Researcher: The target is the C2 domain of extended synaptotagmin-3 from Xenopus tropicalis. The site spans several strands and adjoining loops, and the binder is an antibody Fv, numbered sequentially along each chain.

Target: MTGEVEVSVRYASLRRCLVVLINSCRNLIQCSSNGADPYVRIYLLPDRKWSGRKKTSVKRKTLNPQYNERFEFLVSQEEAKKRMLDVAVKNNRGFGSHERKELGKVLVDLSCDDLVKGFTKWF

Starting design: VH: EVQLVQSGAEVKKPGASVKVSCKASGYTLPNDQDHWVRQAPGQGLEWIGGINLNSGKTVYRRKFQGRVTMTADTSTSTVYMELSSLRSEDTAVYYCARVSYFFPKTVWGQGTLVTVSS VL: DVQVTQSPSSLSASVGDRVTITCRSSQSLINKNGIDYLSWYLHKPGKAPQLLIYEVIYRDSGVPDRFSGSGSGTDFTLTISSLQPEDFATYYCMQASKSTLTFGQGTKVEIK

Co-folded model of the target and the binder:
Amino acid sequence: MTGEVEVSVRYASLRRCLVVLINSCRNLIQCSSNGADPYVRIYLLPDRKWSGRKKTSVKRKTLNPQYNERFEFLVSQEEAKKRMLDVAVKNNRGFGSHERKELGKVLVDLSCDDLVKGFTKWF
Amino acid sequence: EVQLVQSGAEVKKPGASVKVSCKASGYTLPNDQDHWVRQAPGQGLEWIGGINLNSGKTVYRRKFQGRVTMTADTSTSTVYMELSSLRSEDTAVYYCARVSYFFPKTVWGQGTLVTVSS
Amino acid sequence: DVQVTQSPSSLSASVGDRVTITCRSSQSLINKNGIDYLSWYLHKPGKAPQLLIYEVIYRDSGVPDRFSGSGSGTDFTLTISSLQPEDFATYYCMQASKSTLTFGQGTKVEIK
Repeated sequence: MTGEVEVSVRYASLRRCLVVLINSCRNLIQCSSNGADPYVRIYLLPDRKWSGRKKTSVKRKTLNPQYNERFEFLVSQEEAKKRMLDVAVKNNRGFGSHERKELGKVLVDLSCDDLVKGFTKWF
Repeated sequence: EVQLVQSGAEVKKPGASVKVSCKASGYTLPNDQDHWVRQAPGQGLEWIGGINLNSGKTVYRRKFQGRVTMTADTSTSTVYMELSSLRSEDTAVYYCARVSYFFPKTVWGQGTLVTVSS
Repeated sequence: DVQVTQSPSSLSASVGDRVTITCRSSQSLINKNGIDYLSWYLHKPGKAPQLLIYEVIYRDSGVPDRFSGSGSGTDFTLTISSLQPEDFATYYCMQASKSTLTFGQGTKVEIK
């Protein structure tokens, strides 16, 4: 599987929220001769409702987008550790386009001993 | 697991310049900043300025404006602070510190003693 | 210009005493990223500052549990529940906000 997304995660205990940073992607799959217009969409599972959906801005004509975009989820630390982030990289093309819309998907496991310190990984 | 390692001690005469380096090991995020702080003998900790590691944008304390220059070399993960027109009161231990807008823990270098004497 | 004021500037205490140091910031410091960058340092002459507490309440690795932090907004407290001989030092709060670092003036904790 080609293509990666760099995600940083920590728990902000004073704010009682899970904080997620979508930094960048690299080596994304080319969807057409013009590359792709990627954005990243995030759910904190099991919530898949539209109201819980987070997404980055769209970066045009790139397979290596840079975002540095931060998102918050209001959950307790104990609850967050039982959940996963559903992180999908999407291609923003017009409705009805024949181009591939999903460029990659990863589940980020939040079960770690010290989510307050957090982590950064490429997925 | 970011660690900051600074260059060695310096002895300078009044009127000279000094350039101190701070090399990071570990990751860098786009809005991370490296800062420089000093402590003169018998004094508290004094902030000098900071640099955004990605953009190279600097902010200097007004007291040092015009005498300090901070630069970053992202290919070597090294930040430099140059202080010019040195005076005896610039004698201090100089520290670099990494502040992350995402992670709450500030990381410090080991310190660099700069001595200014005639 | 963010200012941070510590109180007291110095204090005298005996081993076993409970010590409380306060830090007040001129601006509220919980930022858009949900990070409160208030930390506490211990400093002894000839040594680099030692991190005790970060993000208001978290002890750094290896810091004894007699050290605790509390507070929010503009008012913060470092507490040493039972002072030990190695705790006689100068303590600083530090706040990283926006593009600057701001230190309190320090609190010297002296024996007796």

Modeller: All structures and outcomes here are computed, with each verdict set by a predicted interface score rather than an assay.

Researcher: The first variant is heavy-chain F102Y + light-chain E55P. The CDR-H3 phenylalanine lies against target S8, V9, R10, V19, V20 and L21, while the CDR-L2 glutamate forms a salt bridge with R10. What happens?

Modeller: The modelled interface deteriorates sharply, and the variant cannot be placed reliably. Burying a hydroxyl, losing the salt bridge or constraining the loop with proline could each be responsible. The starting design remains the template.

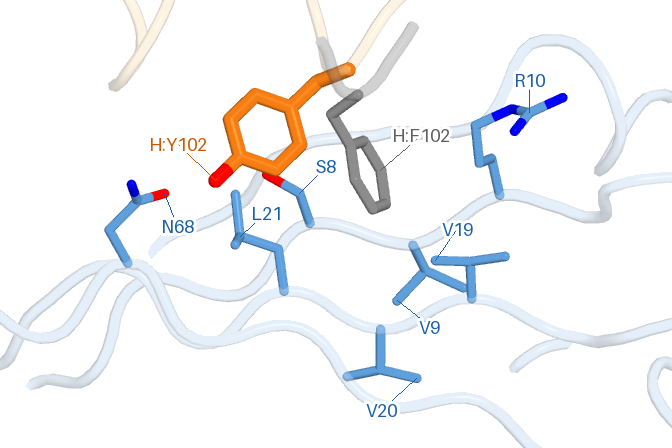
Heavy-chain F102Y laid onto the earlier pose near target R10, V19 and L21, with the old side chain gray, the new one orange and target residues blue. In every panel, a dashed line is a polar contact in that particular model; the text counts only contacts that most of the models share.

Researcher: What about heavy-chain K105R? That CDR-H3 lysine has no stable target contact.

Modeller: This variant is superior by the score and becomes the template. The arginine sits near target K117, a like charge, which hardly explains the gain. Heavy-chain F103 now also touches target R10, so the benefit may be indirect.

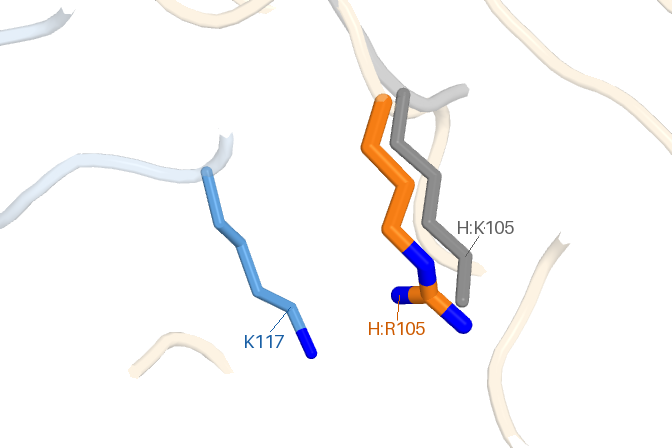
Heavy-chain K105R with target K117.

Researcher: In CDR-L1, light-chain N33 touches and hydrogen-bonds to target R70, and makes a backbone hydrogen bond to target R10. How does N33Y fare?

Modeller: It is inferior by the score, so the asparagine stays. Tyrosine rests against R70 and makes a backbone bond to it, but the original hydrogen bonds disappear, which may be the cost.

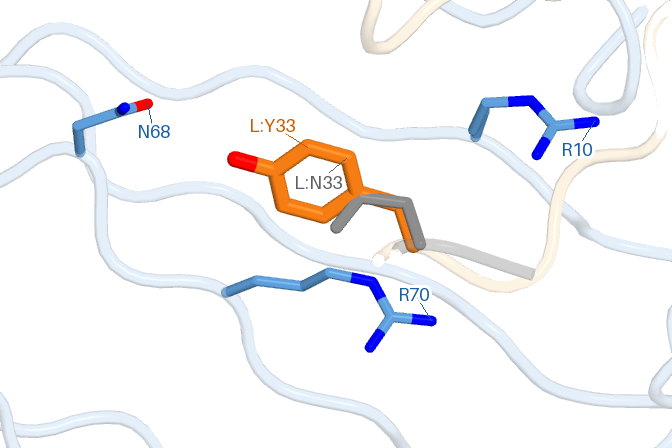
Light-chain N33Y with target R10, N68 and R70.

Researcher: Heavy-chain P30R replaces a CDR-H1 proline that sits against target N23 and N68.

Modeller: The score hardly moves, and the template stands. Arginine touches target Q66 and N68 and hydrogen-bonds to Q66, while light-chain N33 loses its bond to target R70. Gain and loss may cancel.

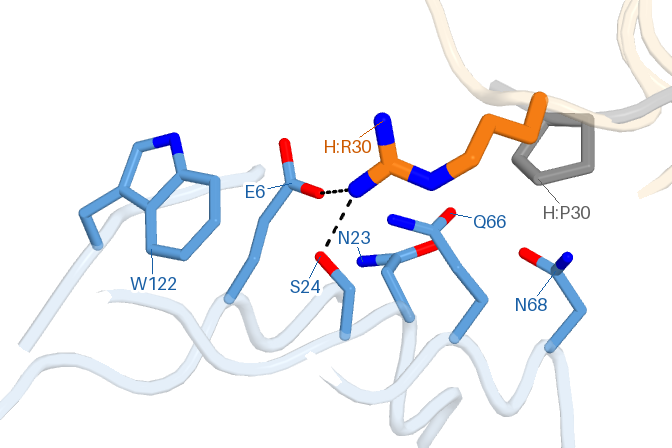
Heavy-chain P30R with target N23, Q66 and N68.

Researcher: And heavy-chain F103R? This CDR-H3 ring contacts target S8, R10, G118 and F119.

Modeller: The result is far inferior by the score and is dropped. No dependable pose emerges. Probably the replacement both removes aromatic packing and brings positive charge too near target R10 and K117.

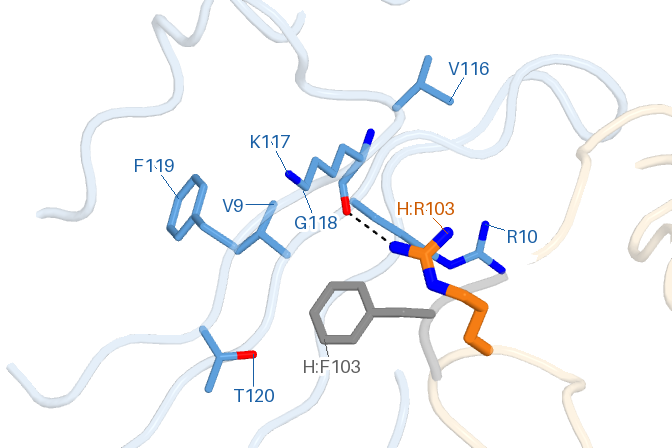
Heavy-chain F103R with target R10, K117, G118 and F119.

Researcher: Heavy-chain Y27, in CDR-H1, leans on target T120. What does Y27H do?

Modeller: The modelled interface holds about level, so tyrosine is kept. Histidine preserves the T120 contact and adds a hydrogen bond to target E6, which perhaps only repays the cost of displacing water.

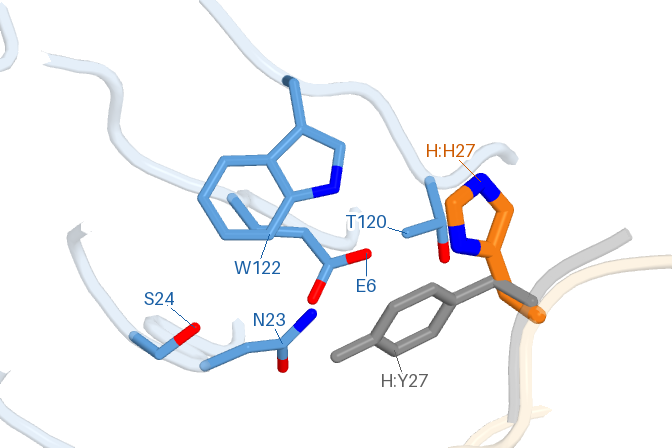
Heavy-chain Y27H with target E6 and T120.

Researcher: Next is heavy-chain P104G + light-chain K32Y. The CDR-H3 proline rests on target R10, and the CDR-L1 lysine just grazes target R70.

Modeller: They score about the same as the template and are not adopted. Glycine only brushes R10, and tyrosine finds no lasting partner. Light-chain I57 gains contact with target L14, but light-chain N33 and Y58 lose hydrogen bonds and light-chain I35 leaves R10. Neither replaced side chain seems essential.

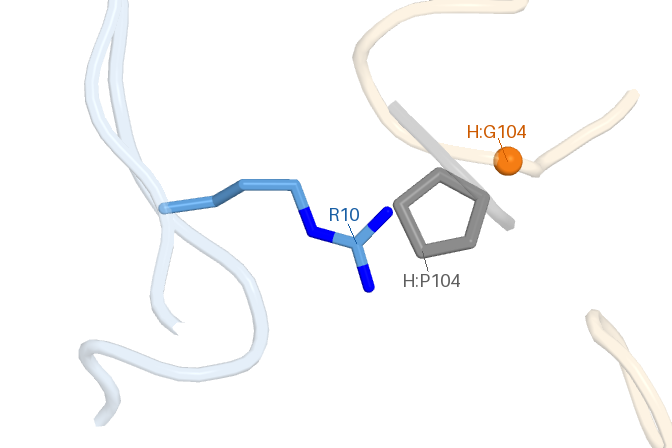
Heavy-chain P104G with target R10.

Researcher: What of heavy-chain F102V alone? The phenylalanine spans target S8 to R10 and V19 to L21, with a backbone hydrogen bond to R10.

Modeller: The modelled interface deteriorates greatly, leaving no trustworthy pose, and the template is unchanged. Valine is hydrophobic too, but probably too short to cover both strands.

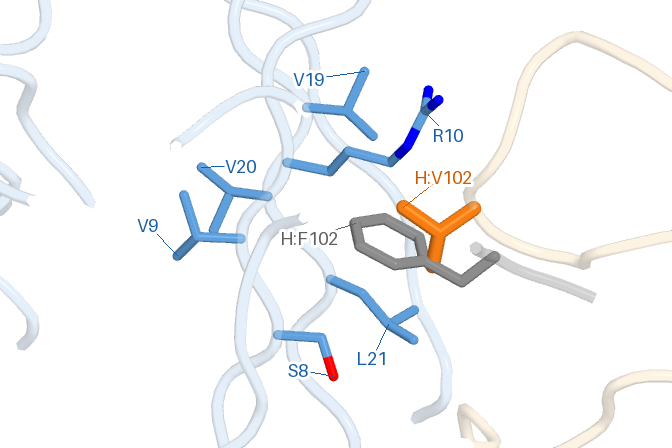
Heavy-chain F102V with target S8 to R10 and V19 to L21.

Researcher: Light-chain Y58V changes a CDR-L2 tyrosine that touches target S13 and V116 and hydrogen-bonds to S13.

Modeller: Here the modelled interface improves greatly, giving a new template. Valine keeps only the V116 contact, while light-chain I57 meets target L14 and light-chain I35 leaves target R10. A compact nonpolar side chain may let the loop settle against these hydrophobic residues. The I57 contact also appeared earlier without a gain, so it is unlikely to be the whole reason.

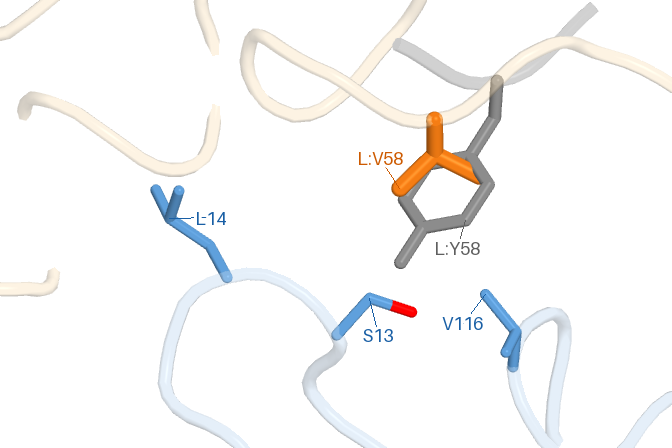
Light-chain Y58V with target S13, L14 and V116.

Researcher: Consider heavy-chain Q33Y + light-chain D36R, in CDR-H1 and CDR-L1. Neither original residue touches the target consistently.

Modeller: By the score the pair is far inferior, and it is discarded. There is no reliable pose to inspect. Turning an acid into arginine near target R10 could cause repulsion, but the bulky tyrosine could also be responsible.

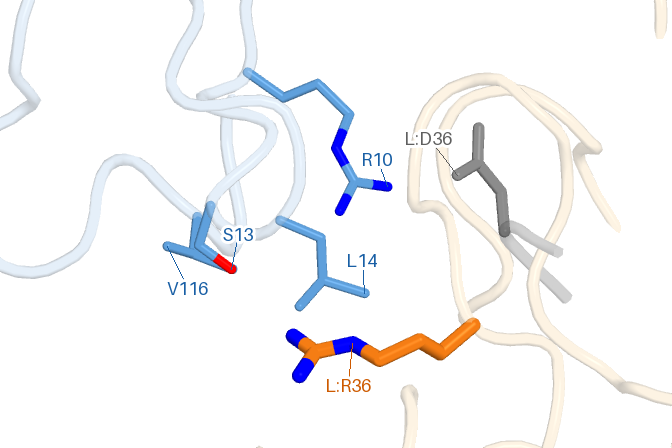
Light-chain D36R with target R10, S13, L14 and V116.

Researcher: How does light-chain N33Y do on this template, where the asparagine has no persistent target contact?

Modeller: It makes little difference and is not carried forward. Tyrosine again lies against target R70 with a backbone hydrogen bond. Its earlier penalty may be absent because the asparagine now has no bonds to lose.

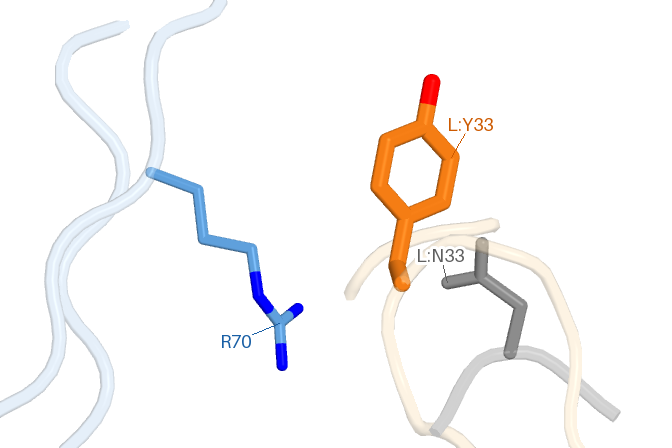
Light-chain N33Y with target R70.

Researcher: Heavy-chain F103Y adds a hydroxyl to the ring touching target S8, R10, G118 and F119.

Modeller: The score is essentially unchanged, and phenylalanine stays. Tyrosine keeps G118 and F119, and hydrogen-bonds to the backbone of target F119 and T120 and to the T120 side chain. Its S8 and R10 contacts go, and heavy-chain F102 loses target V20, so the new bonds seem to be offset by lost packing.

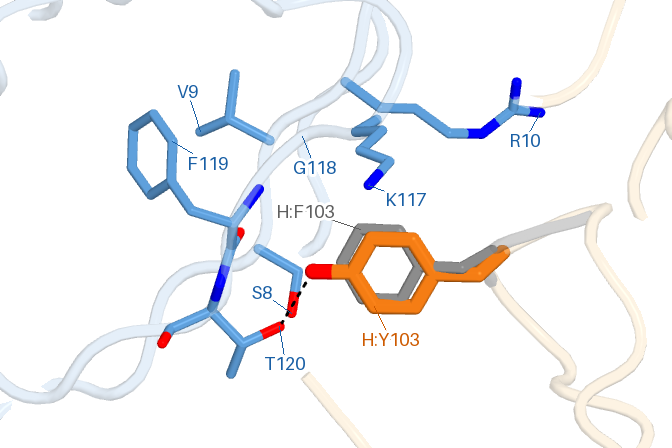
Heavy-chain F103Y with target G118, F119 and T120.

Researcher: Now heavy-chain L29H + light-chain I35E. The CDR-H1 leucine skims target S8, L21, N23 and T120, and the CDR-L1 isoleucine has no settled partner.

Modeller: The modelled interface improves, and both replacements enter the template. Histidine contacts target N68, while glutamate forms salt bridges with target R10 and R70. Heavy-chain Y27 also gains contact with target E6 and a hydrogen bond to target N23, and light-chain G34 makes a backbone bond to target R15. Charge pairing is a plausible cause, though neither replacement is isolated.

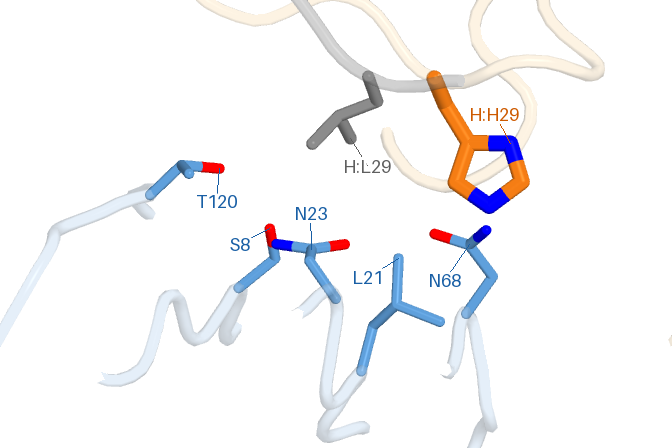
Heavy-chain L29H with target L21, N23 and N68.

Researcher: And heavy-chain Y27L + light-chain G34L? The tyrosine touches target E6, N23 and T120, bonding to N23, and the CDR-L1 glycine has that bond to target R15.

Modeller: The variant roughly ties with the template, which is retained. Heavy-chain L27 keeps only T120, and light-chain L34 has no regular contact. Light-chain E35 loses its salt bridges, and light-chain N33 leaves target R70. In apparent compensation, light-chain D36 pairs with target R10 and R15, and heavy-chain H29 hydrogen-bonds to target N23.

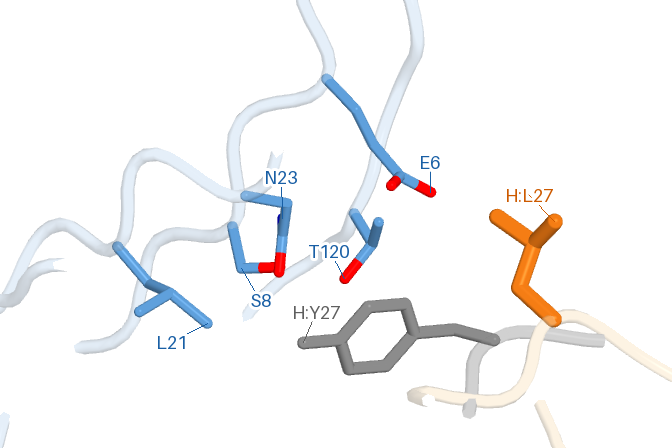
Heavy-chain Y27L with target E6, N23 and T120.

Researcher: Which design is best overall?

Modeller: The one carrying heavy-chain L29H + K105R and light-chain I35E + Y58V. It is far superior to the start by the score, and its interface is confidently predicted.

Final design: VH: EVQLVQSGAEVKKPGASVKVSCKASGYTHPNDQDHWVRQAPGQGLEWIGGINLNSGKTVYRRKFQGRVTMTADTSTSTVYMELSSLRSEDTAVYYCARVSYFFPRTVWGQGTLVTVSS VL: DVQVTQSPSSLSASVGDRVTITCRSSQSLINKNGEDYLSWYLHKPGKAPQLLIYEVIVRDSGVPDRFSGSGSGTDFTLTISSLQPEDFATYYCMQASKSTLTFGQGTKVEIK

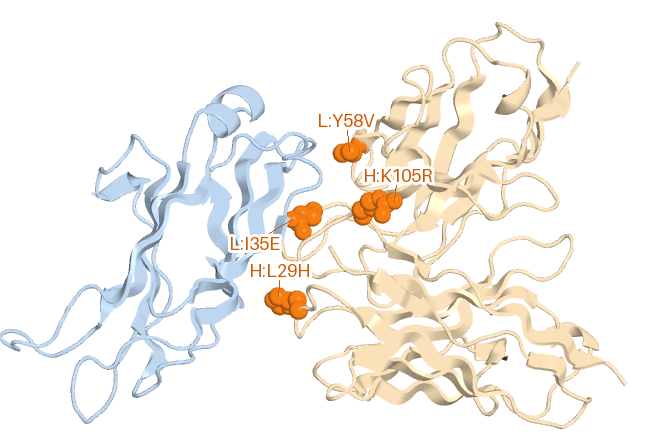
The whole final complex, with the target pale blue, the binder pale orange and side chains that differ from the start as orange spheres.

Researcher: What does this target want from a binder?

Modeller: The predictions favor an aromatic core in CDR-H3: phenylalanine at heavy-chain 102, across the target strands bearing R10 and L21, and phenylalanine or tyrosine at heavy-chain 103, against target G118 and F119. They prefer valine to tyrosine at light-chain 58, beside target V116, and arginine to lysine at heavy-chain 105. Light-chain acids at 35, 36 and 55 appear to suit the target's R10, R15 and R70 patch, though that evidence comes from paired replacements. Heavy-chain 27 and 30 are more tolerant. The changes to avoid are shrinking heavy-chain F102, putting arginine at heavy-chain 103 and, probably, removing or reversing the negative charges near target R10.